How does a small protein grip a helical surface where greasy side chains lie next to charged ones? This site on the archaeal nucleotide exchange factor GrpE mixes leucine, valine, isoleucine and methionine with several glutamates. A binder has to cover the nonpolar groups without cutting the acids off from water or a polar partner.

Target sequence: MGLRILDGMSEEGAESLEELKAQNKELLERLSYAMAEMANLRRVMEKEVSRAEQAAAERLLRKLITVYEDLERVVKSLETTDAPPTLAQALQMVYRELTNILASEGVEKMDVIGKEFNPFDHEAVEYIESDTVTVDTVAEVLSNGYRMGDKILKPPRVKVARPMKQSSG

Starting design, a 66-residue minibinder: SAREELRRAREEGGPAVHFMVALILMIRAALRGDRDEVQRILDEAIPHLKPEHAERARRIAEALMS

Computed backbone of the complex, before any changes:
């Protein structure tokens, strides 16, 4: 096959060579495009992996916050009971360390008392009527909420004061 | 198991979650009176902790087992 090419080229053979050159150029352009698409896909996948890892860590952290709050209640109860001193000390040490870890991860207790109730961020457990508020307002925090930046790790459970209805006479 | 929970915490949660899980598991074991399990949890966690965290974990485990 290659030997026929070396025998010289007719006008028909020259046109065929130009077709092969055009096909080769097109295939190289297709290959370049495919390589660019693969690079783009890799970049998107790397972002998705990072996002998934972050979500998994946040999910575990949400569960750990409930344990942290249980420990907080236990530690507070030790102030009013005659618990063994070594056990009380150990529980206080763990509570302090968990508090430090949460802070280092950017986890903050939400400060919501007296602020407008937000059903996307807050969990209302009870509503009471009030003549001192003009909008649904957080009257009491029954359990603390926690956030990490813009994300709510655990919504505060709150008692909501809502405006009294004045339509009945 | 504790070993599996610690491994998952390391792989899915990272260093902070791993350390928190180790401390929580040691408390749970101590509250059950299982001092040997506190030690086993400590031994499993220490190789994966920063030196500073490993030292704090040891002190906490000692207090829990005392």
């Amino acid at each position: 096959m290659g030997l026929r090419i070396l025998d010289g080229m007719s006008e028909e053979g020259a046109e065929s060579l130009e077709e092969l050159k055009a096909q080769n150029k097109e295939l190289l352009e297709r290959l370049s495009y495919a390589m660019a698409e693969m690079a783009n896909l890799r970049r998107v996948m790397e972002k998705e992996v990072s996002r998934a890892e972050q979500a998994a860590a946040e999910r575990l952290l949400r569960k750990l916050i409930t344990v942290y709050e249980d420990l907080e209640r236990v530690v507070k109860s030790l102030e009013t009971t005659d618990a063994p001193p070594t056990l009380a000390q150990a529980l206080q040490m763990v509570y302090r360390e968990l508090t430090n870890i949460l802070a280092s991860e950017g986890v903050e207790k939400m400060d919501v008392i007296g602020k407008e109730f937000n059903p996307f961020d807050h969990e209302a457990v009870e509503y009471i009527e009030s003549d001192t508020v003009t909008v649904d307002t957080v009257a009491e925090v029954l359990s603390n909420g926690y956030r990490m930046g813009d994300k709510i790790l655990k919504p505060p459970r709150v008692k909501v004061a809502r405006p009294m209805k004045q339509s009945s006479g | 198991s504790a070993r599996e929970e610690l491994r998952r915490a390391r792989e899915e949660g990272g260093p902070a979650v791993h350390f928190m899980v180790a401390l929580i598991l040691m408390i749970r074991a101590a509250l059950r009176g299982d001092r040997d399990e506190v030690q086993r949890i400590l031994d499993e966690a220490i190789p994966h902790l920063k030196p500073e965290h490993a030292e704090r974990a040891r002190r906490i485990a000692e207090a829990l087992m005392s």

The structures and binding effects described here may be plausible, but all are computed, not measured. Each round edits the working design, meaning the best binder so far, and edits carry forward only when they are predicted to improve it.

## Round 1

What does V17F do on binder helix 2, where valine rests against target L60 and L64?

Result: The variant is expected to be a much weaker binder. It cannot be placed reliably on the target, so its contacts are unknown. The rigid ring may be too bulky for the space that valine fills.

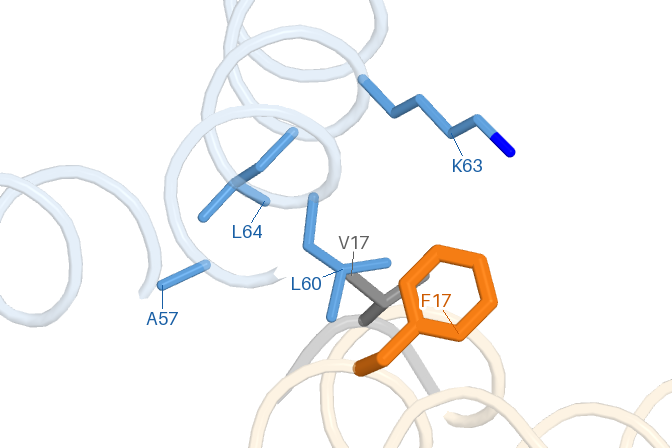
V17F near target A57, L60, K63 and L64, with the old side chain gray, the new one orange and target residues blue. The close-ups each come from a single predicted structure, whose polar contacts are dashed; some don't hold up in repeat predictions, and the text doesn't count them.

## Round 2

How do F19K, R59V and I60L fare together? Binder F19 lies against target I101, while on helix 4, R59 grazes target M93 and I60 meets target M93 and V94.

Result: A much weaker binder is expected, with no dependable bound arrangement. Losing the ring at 19 or reshaping the side chain at 60 could loosen the packing, but the effects cannot be separated.

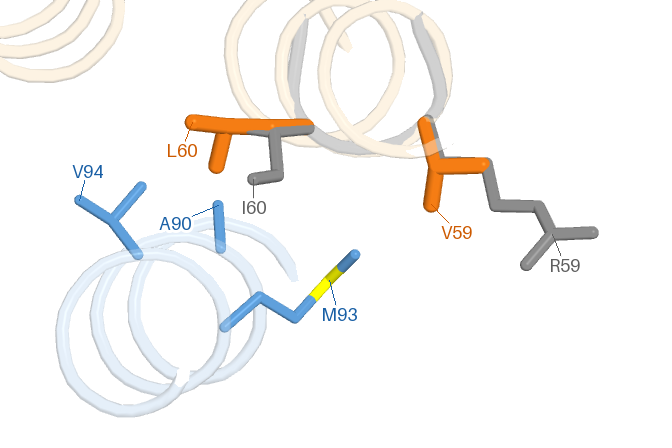
I60L and R59V laid onto the earlier pose, beside target A90, M93 and V94.

## Round 3

What follows from A63G, which removes the binder methyl group touching target A90?

Result: This design is expected to be a weaker binder, and its placement is uncertain. Glycine probably gives up a close nonpolar contact and also makes helix 4 more flexible.

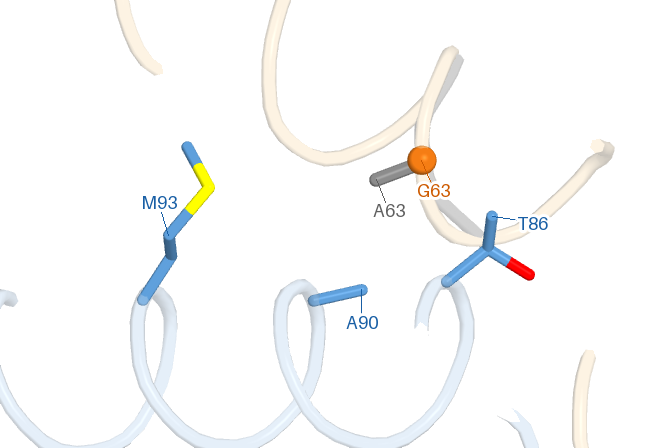
A63G with target T86, A90 and M93.

## Round 4

What if V17P, M20L and A63R are combined? Binder V17 contacts target L60 and L64, M20 sits among target L64, L98, I101 and L102, and A63 faces target A90.

Result: The combination is expected to be a far weaker binder, and no trustworthy complex emerges. Any edit could contribute: proline can distort a helix, leucine has less reach than methionine, and arginine brings bulk and charge to a close contact.

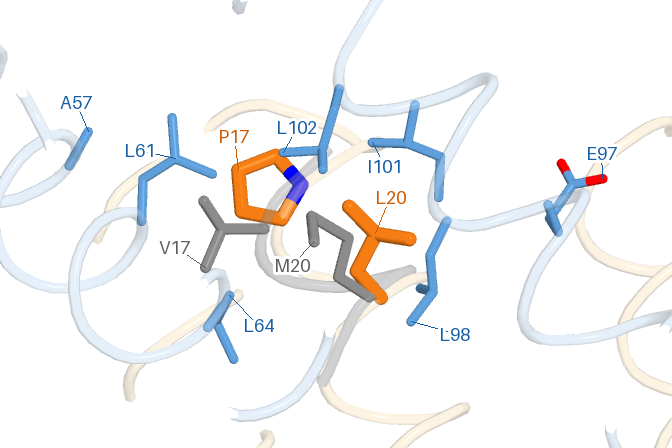
M20L and V17P overlaid on the earlier pose, among target A57, L61, L64, L98, I101 and L102.

## Round 5

Where do V17M, I24M and S66T lead? Binder V17 leans on target L60 and L64, I24 meets target V67, and the loop residue S66 just brushes target T86.

Result: They are expected to make a weaker binder, whose contacts remain unresolved. Flexible methionines may fit less snugly than the branched residues they replace, though no edit is tested alone.

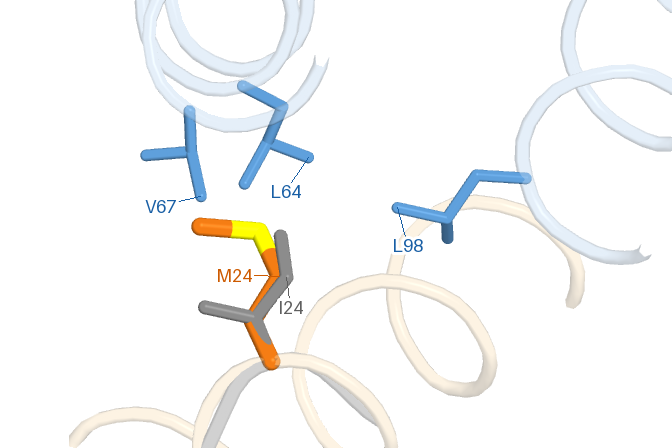
I24M placed on the earlier pose, near target L64, V67 and L98.

## Round 6

What happens with I24L, which moves a branch in the binder side chain touching target V67?

Result: The expectation is a weaker binder, without a well-defined position on the target. Leucine matches isoleucine in size and is similarly nonpolar, so shape is the likely cause in this sequence context.

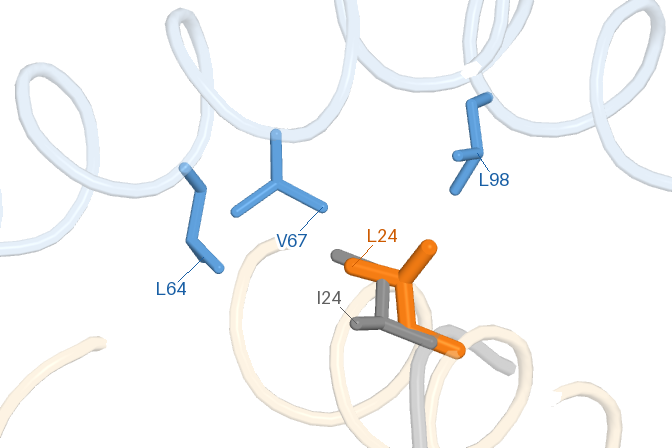
I24L beside target L64, V67 and L98.

## Round 7

How does the binder respond to F19L, replacing the aromatic ring that lies on target I101?

Result: It is expected to be a weaker binder. Its new contacts cannot be read with confidence, but the shorter leucine may cover target I101 less well while offering nothing in exchange.

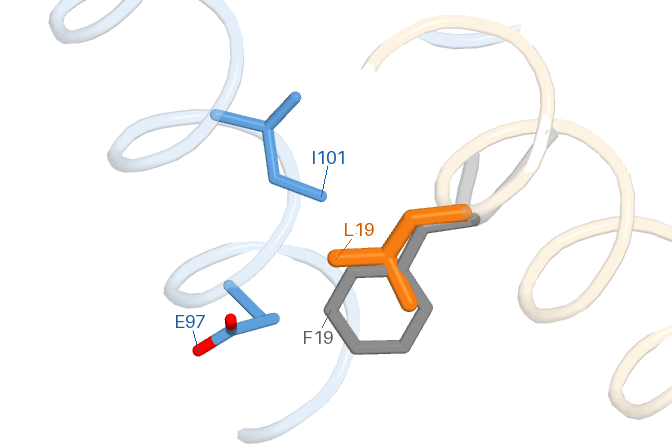
F19L with target E97 and I101.

## Round 8

What about F19R, which swaps the same ring beside target I101 for a long, positively charged side chain?

Result: The variant is expected to be about as strong a binder as the working design, so the edit is not kept. Binder R19 still touches target I101 and adds a salt bridge to target E97. The charge pair and arginine's nonpolar stem plausibly make up for the lost ring.

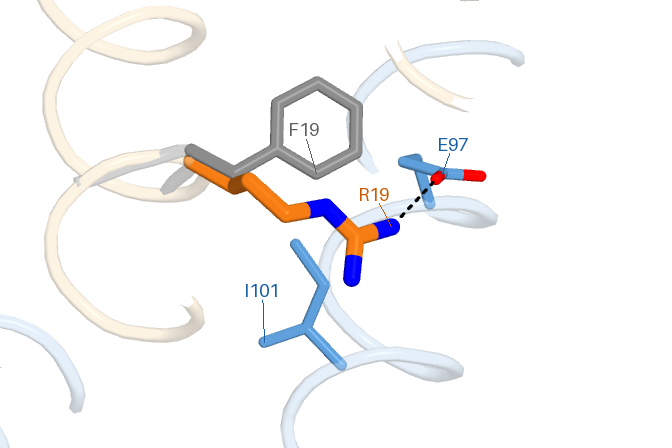
F19R next to target E97 and I101.

## Round 9

What comes of E12M, A16M and V21D? Binder E12, on helix 1, skims target E53, A56, A57 and L60. On helix 2, A16 touches target E105 and V21 touches target L64.

Result: This set is expected to give a weaker binder, with no settled binding geometry. Putting aspartate's charge against a leucine is a plausible cost, although the methionines may also contribute.

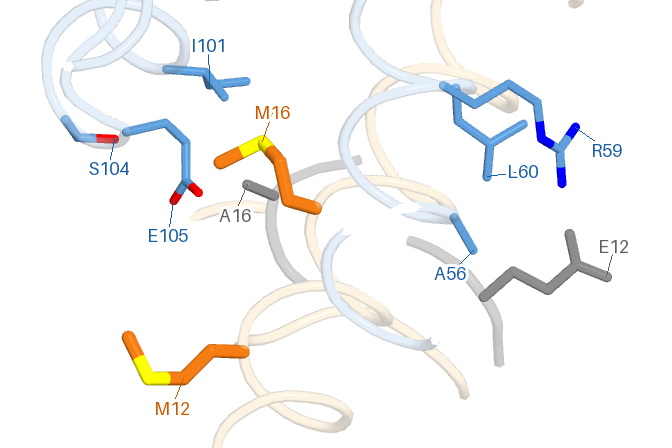
E12M and A16M laid onto the earlier pose, near target A56, R59, L60, I101, S104 and E105.

## Round 10

What is the effect of I24A, shortening the binder side chain that meets target V67?

Result: A far weaker binder is expected, and its position is unclear. Alanine probably leaves a gap in the nonpolar interface, which would explain a larger penalty than leucine incurs here.

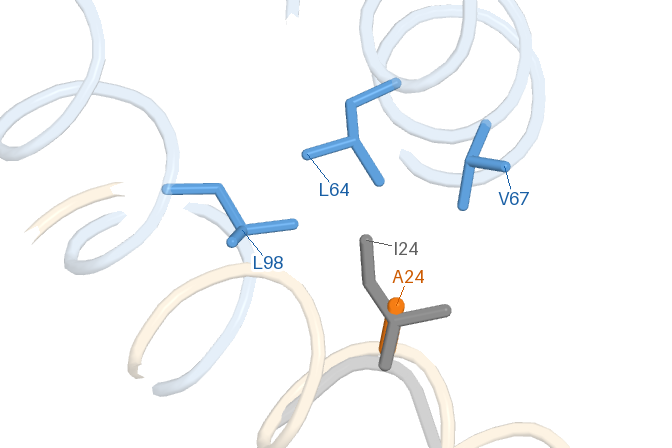
I24A facing target L64, V67 and L98.

## Round 11

How do A16M, I60V and L64K act together? Binder A16 adjoins target E105, I60 covers target M93 and V94, and the binder's own L64 rests on target A90.

Result: The design is expected to be a much weaker binder and lacks a credible docked structure. A smaller residue at 60 and a charge at 64 could erode the nonpolar face of helix 4, but A16M may share the blame.

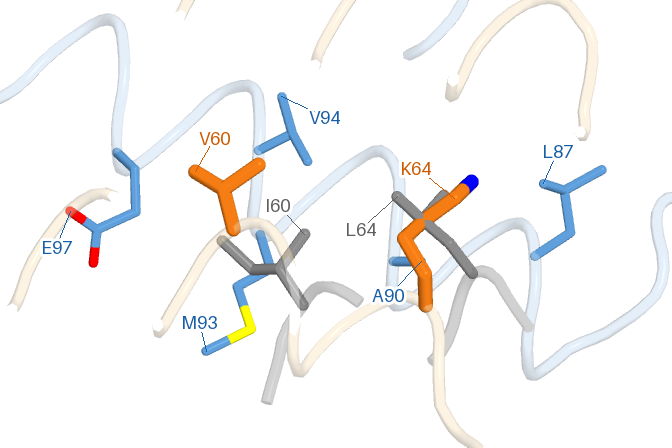
Binder edits I60V and L64K with target L87, A90, M93, V94 and E97.

## Round 12

What happens when F19R, I24L and R59E come together? Binder F19 contacts target I101, I24 contacts target V67, and R59 only just reaches target M93.

Result: The variant is expected to be a comparable binder, and the working design stays unchanged. Binder R19 again pairs with target E97 and touches I101, L24 meets target V67 and L98, and E59 grazes target M93. Since I24L alone is unfavorable, its companions appear to offset the cost.

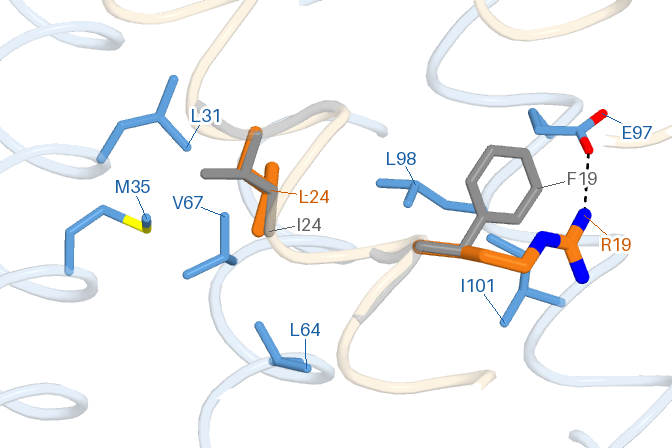
I24L and F19R near target L64, V67, E97, L98 and I101, with the old binder laid onto the new pose.

## Round 13

What do R8Q, F19R and R59P do as a group? Binder R8, on helix 1, has no lasting contact with the target, F19 lies on target I101, and R59 brushes target M93.

Result: This variant is expected to be a stronger binder, and all three edits enter the working design. Binder R19 forms its salt bridge to target E97 and keeps the contact with I101. Binder Q8 still has no steady partner, P59 barely reaches target M93, and I60 trades target V94 for E97.

F19R alone makes little difference, so the gain presumably involves one or both of the other edits, perhaps in concert with it. Proline might adjust helix 4, but the contacts do not establish a cause.

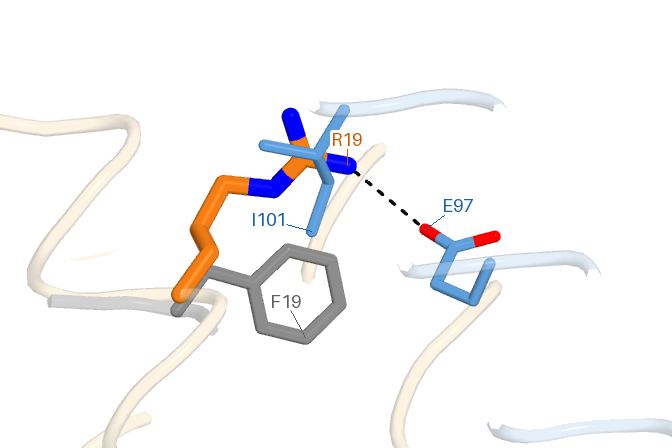
F19R alongside target E97 and I101.

## Round 14

How does I27L affect this working design, where the helix 2 isoleucine sits among target L71, L91 and V94?

Result: The edit is expected to make a much stronger binder and is carried forward. Binder L27 keeps target L71 and L91 but leaves V94, which binder L64 now touches. Moving the branch farther from the backbone may let both binder helices settle better on this patch, and leucine's greater preference for helices could help too.

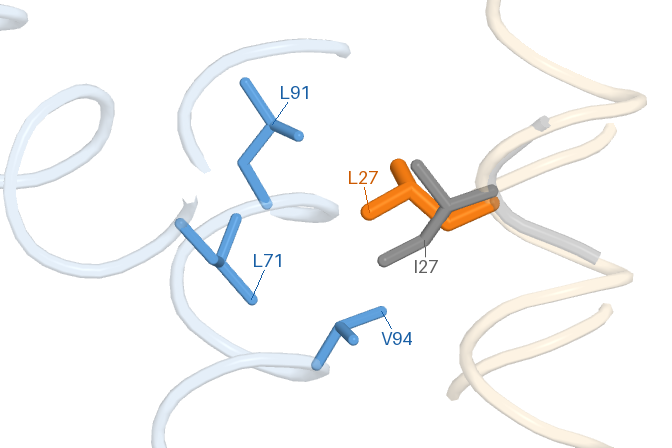
I27L among target L71, L91 and V94.

## Round 15

What follows from M20L, P59F and I60D? Binder M20 nestles among target L64, L98, I101 and L102, P59 skims target M93, and I60 lies against target M93 and E97.

Result: The expectation is a much weaker binder, with no reliable fit to inspect. Aspartate at 60 would replace nonpolar contact with a negative charge near target E97, though the other edits could also be costly.

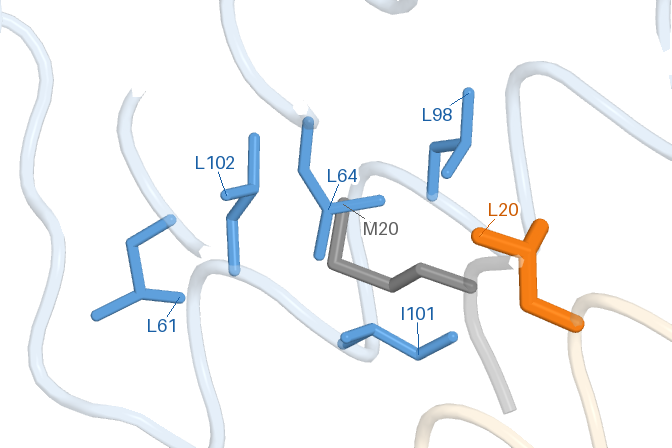
M20L with target L61, L64, L98, I101 and L102.

## Round 16

What does M20I do by itself, at the binder methionine touching target L64, L98, I101 and L102?

Result: It is expected to yield a far weaker binder. Binder I20 retains target L64, L98 and I101 but misses L102, and binder V17 loses its contact with target L64. The shorter side chain, branched near the backbone, probably cannot reach as deeply and disturbs neighboring packing.

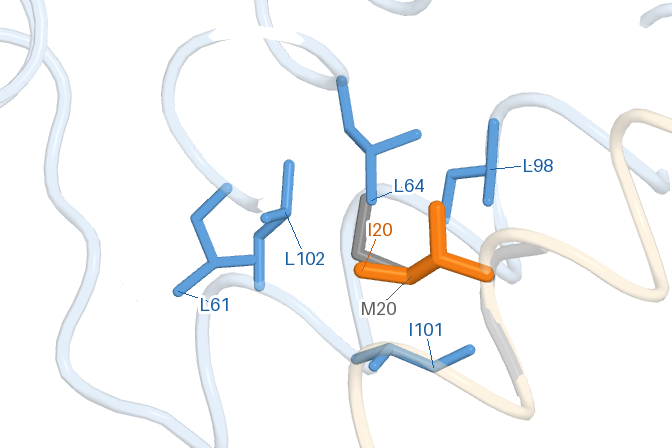
M20I amid target L61, L64, L98, I101 and L102.

## Round 17

How does the design fare with E12D, L27Q and A63L? The backbone of binder E12 hydrogen-bonds to that of target A57, L27 touches target L71 and L91, and A63 meets target A90 and M93.

Result: It is expected to be a much weaker binder, and how it would sit is uncertain. Polar glutamine may suit the leucine patch poorly, and leucine at 63 may crowd target A90, but no single edit can be assigned the loss.

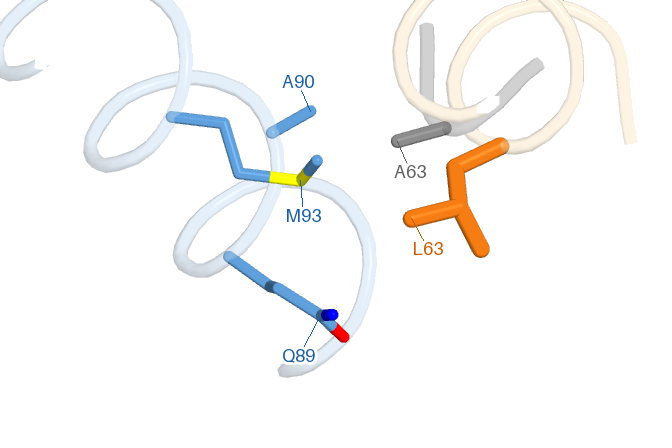
A63L superimposed on the earlier pose, beside target Q89, A90 and M93.

## What does this target want from a binder?

The best design is that of round 14, which carries R8Q, F19R, I27L and R59P and is expected to be a much stronger binder than the start. Its interface is modelled with confidence.

Final sequence: SAREELRQAREEGGPAVHRMVALILMLRAALRGDRDEVQRILDEAIPHLKPEHAERARPIAEALMS

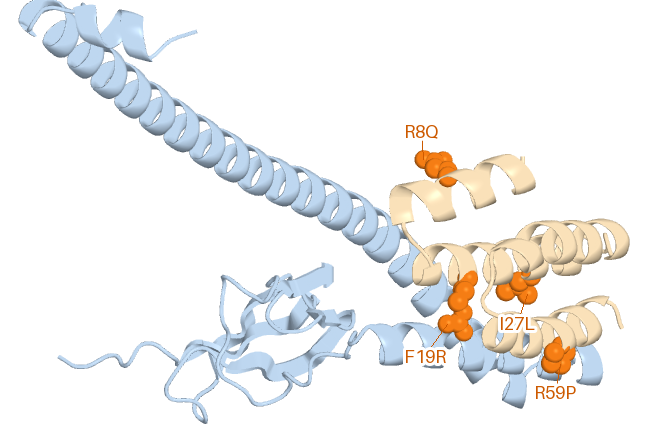
The whole final complex, with the target pale blue, the binder pale orange and side chains that differ from the start as orange spheres.

The predictions favor a closely fitted nonpolar face on binder helix 2. That means compact valines at 17 and 21 against target L64, a long, flexible methionine at 20 reaching target L102, isoleucine at 24 against target V67, and leucine at 27 against target L71 and L91. On helix 4, they favor a small alanine at 63 facing target A90, with binder I60 and L64 covering target M93 and V94 respectively.

Target E97 takes salt bridges from binder R19 and R56 and also touches binder L23, although positions 23 and 56 are never varied. At binder position 19, arginine and phenylalanine are predicted to serve about equally, and leucine less well. Binder Q8 and P59 are supported only as a set with R19.

The single edits argue against an aromatic ring at binder position 17, isoleucine at 20, alanine at 24 and glycine at 63, while leucine at 24 depends on context. Less directly, the combined edits argue against charged or polar side chains at 21, 27, 60 and 64. Across the nonpolar face, the predictions favor matching length and branching to each spot, since even isomers can fare very differently.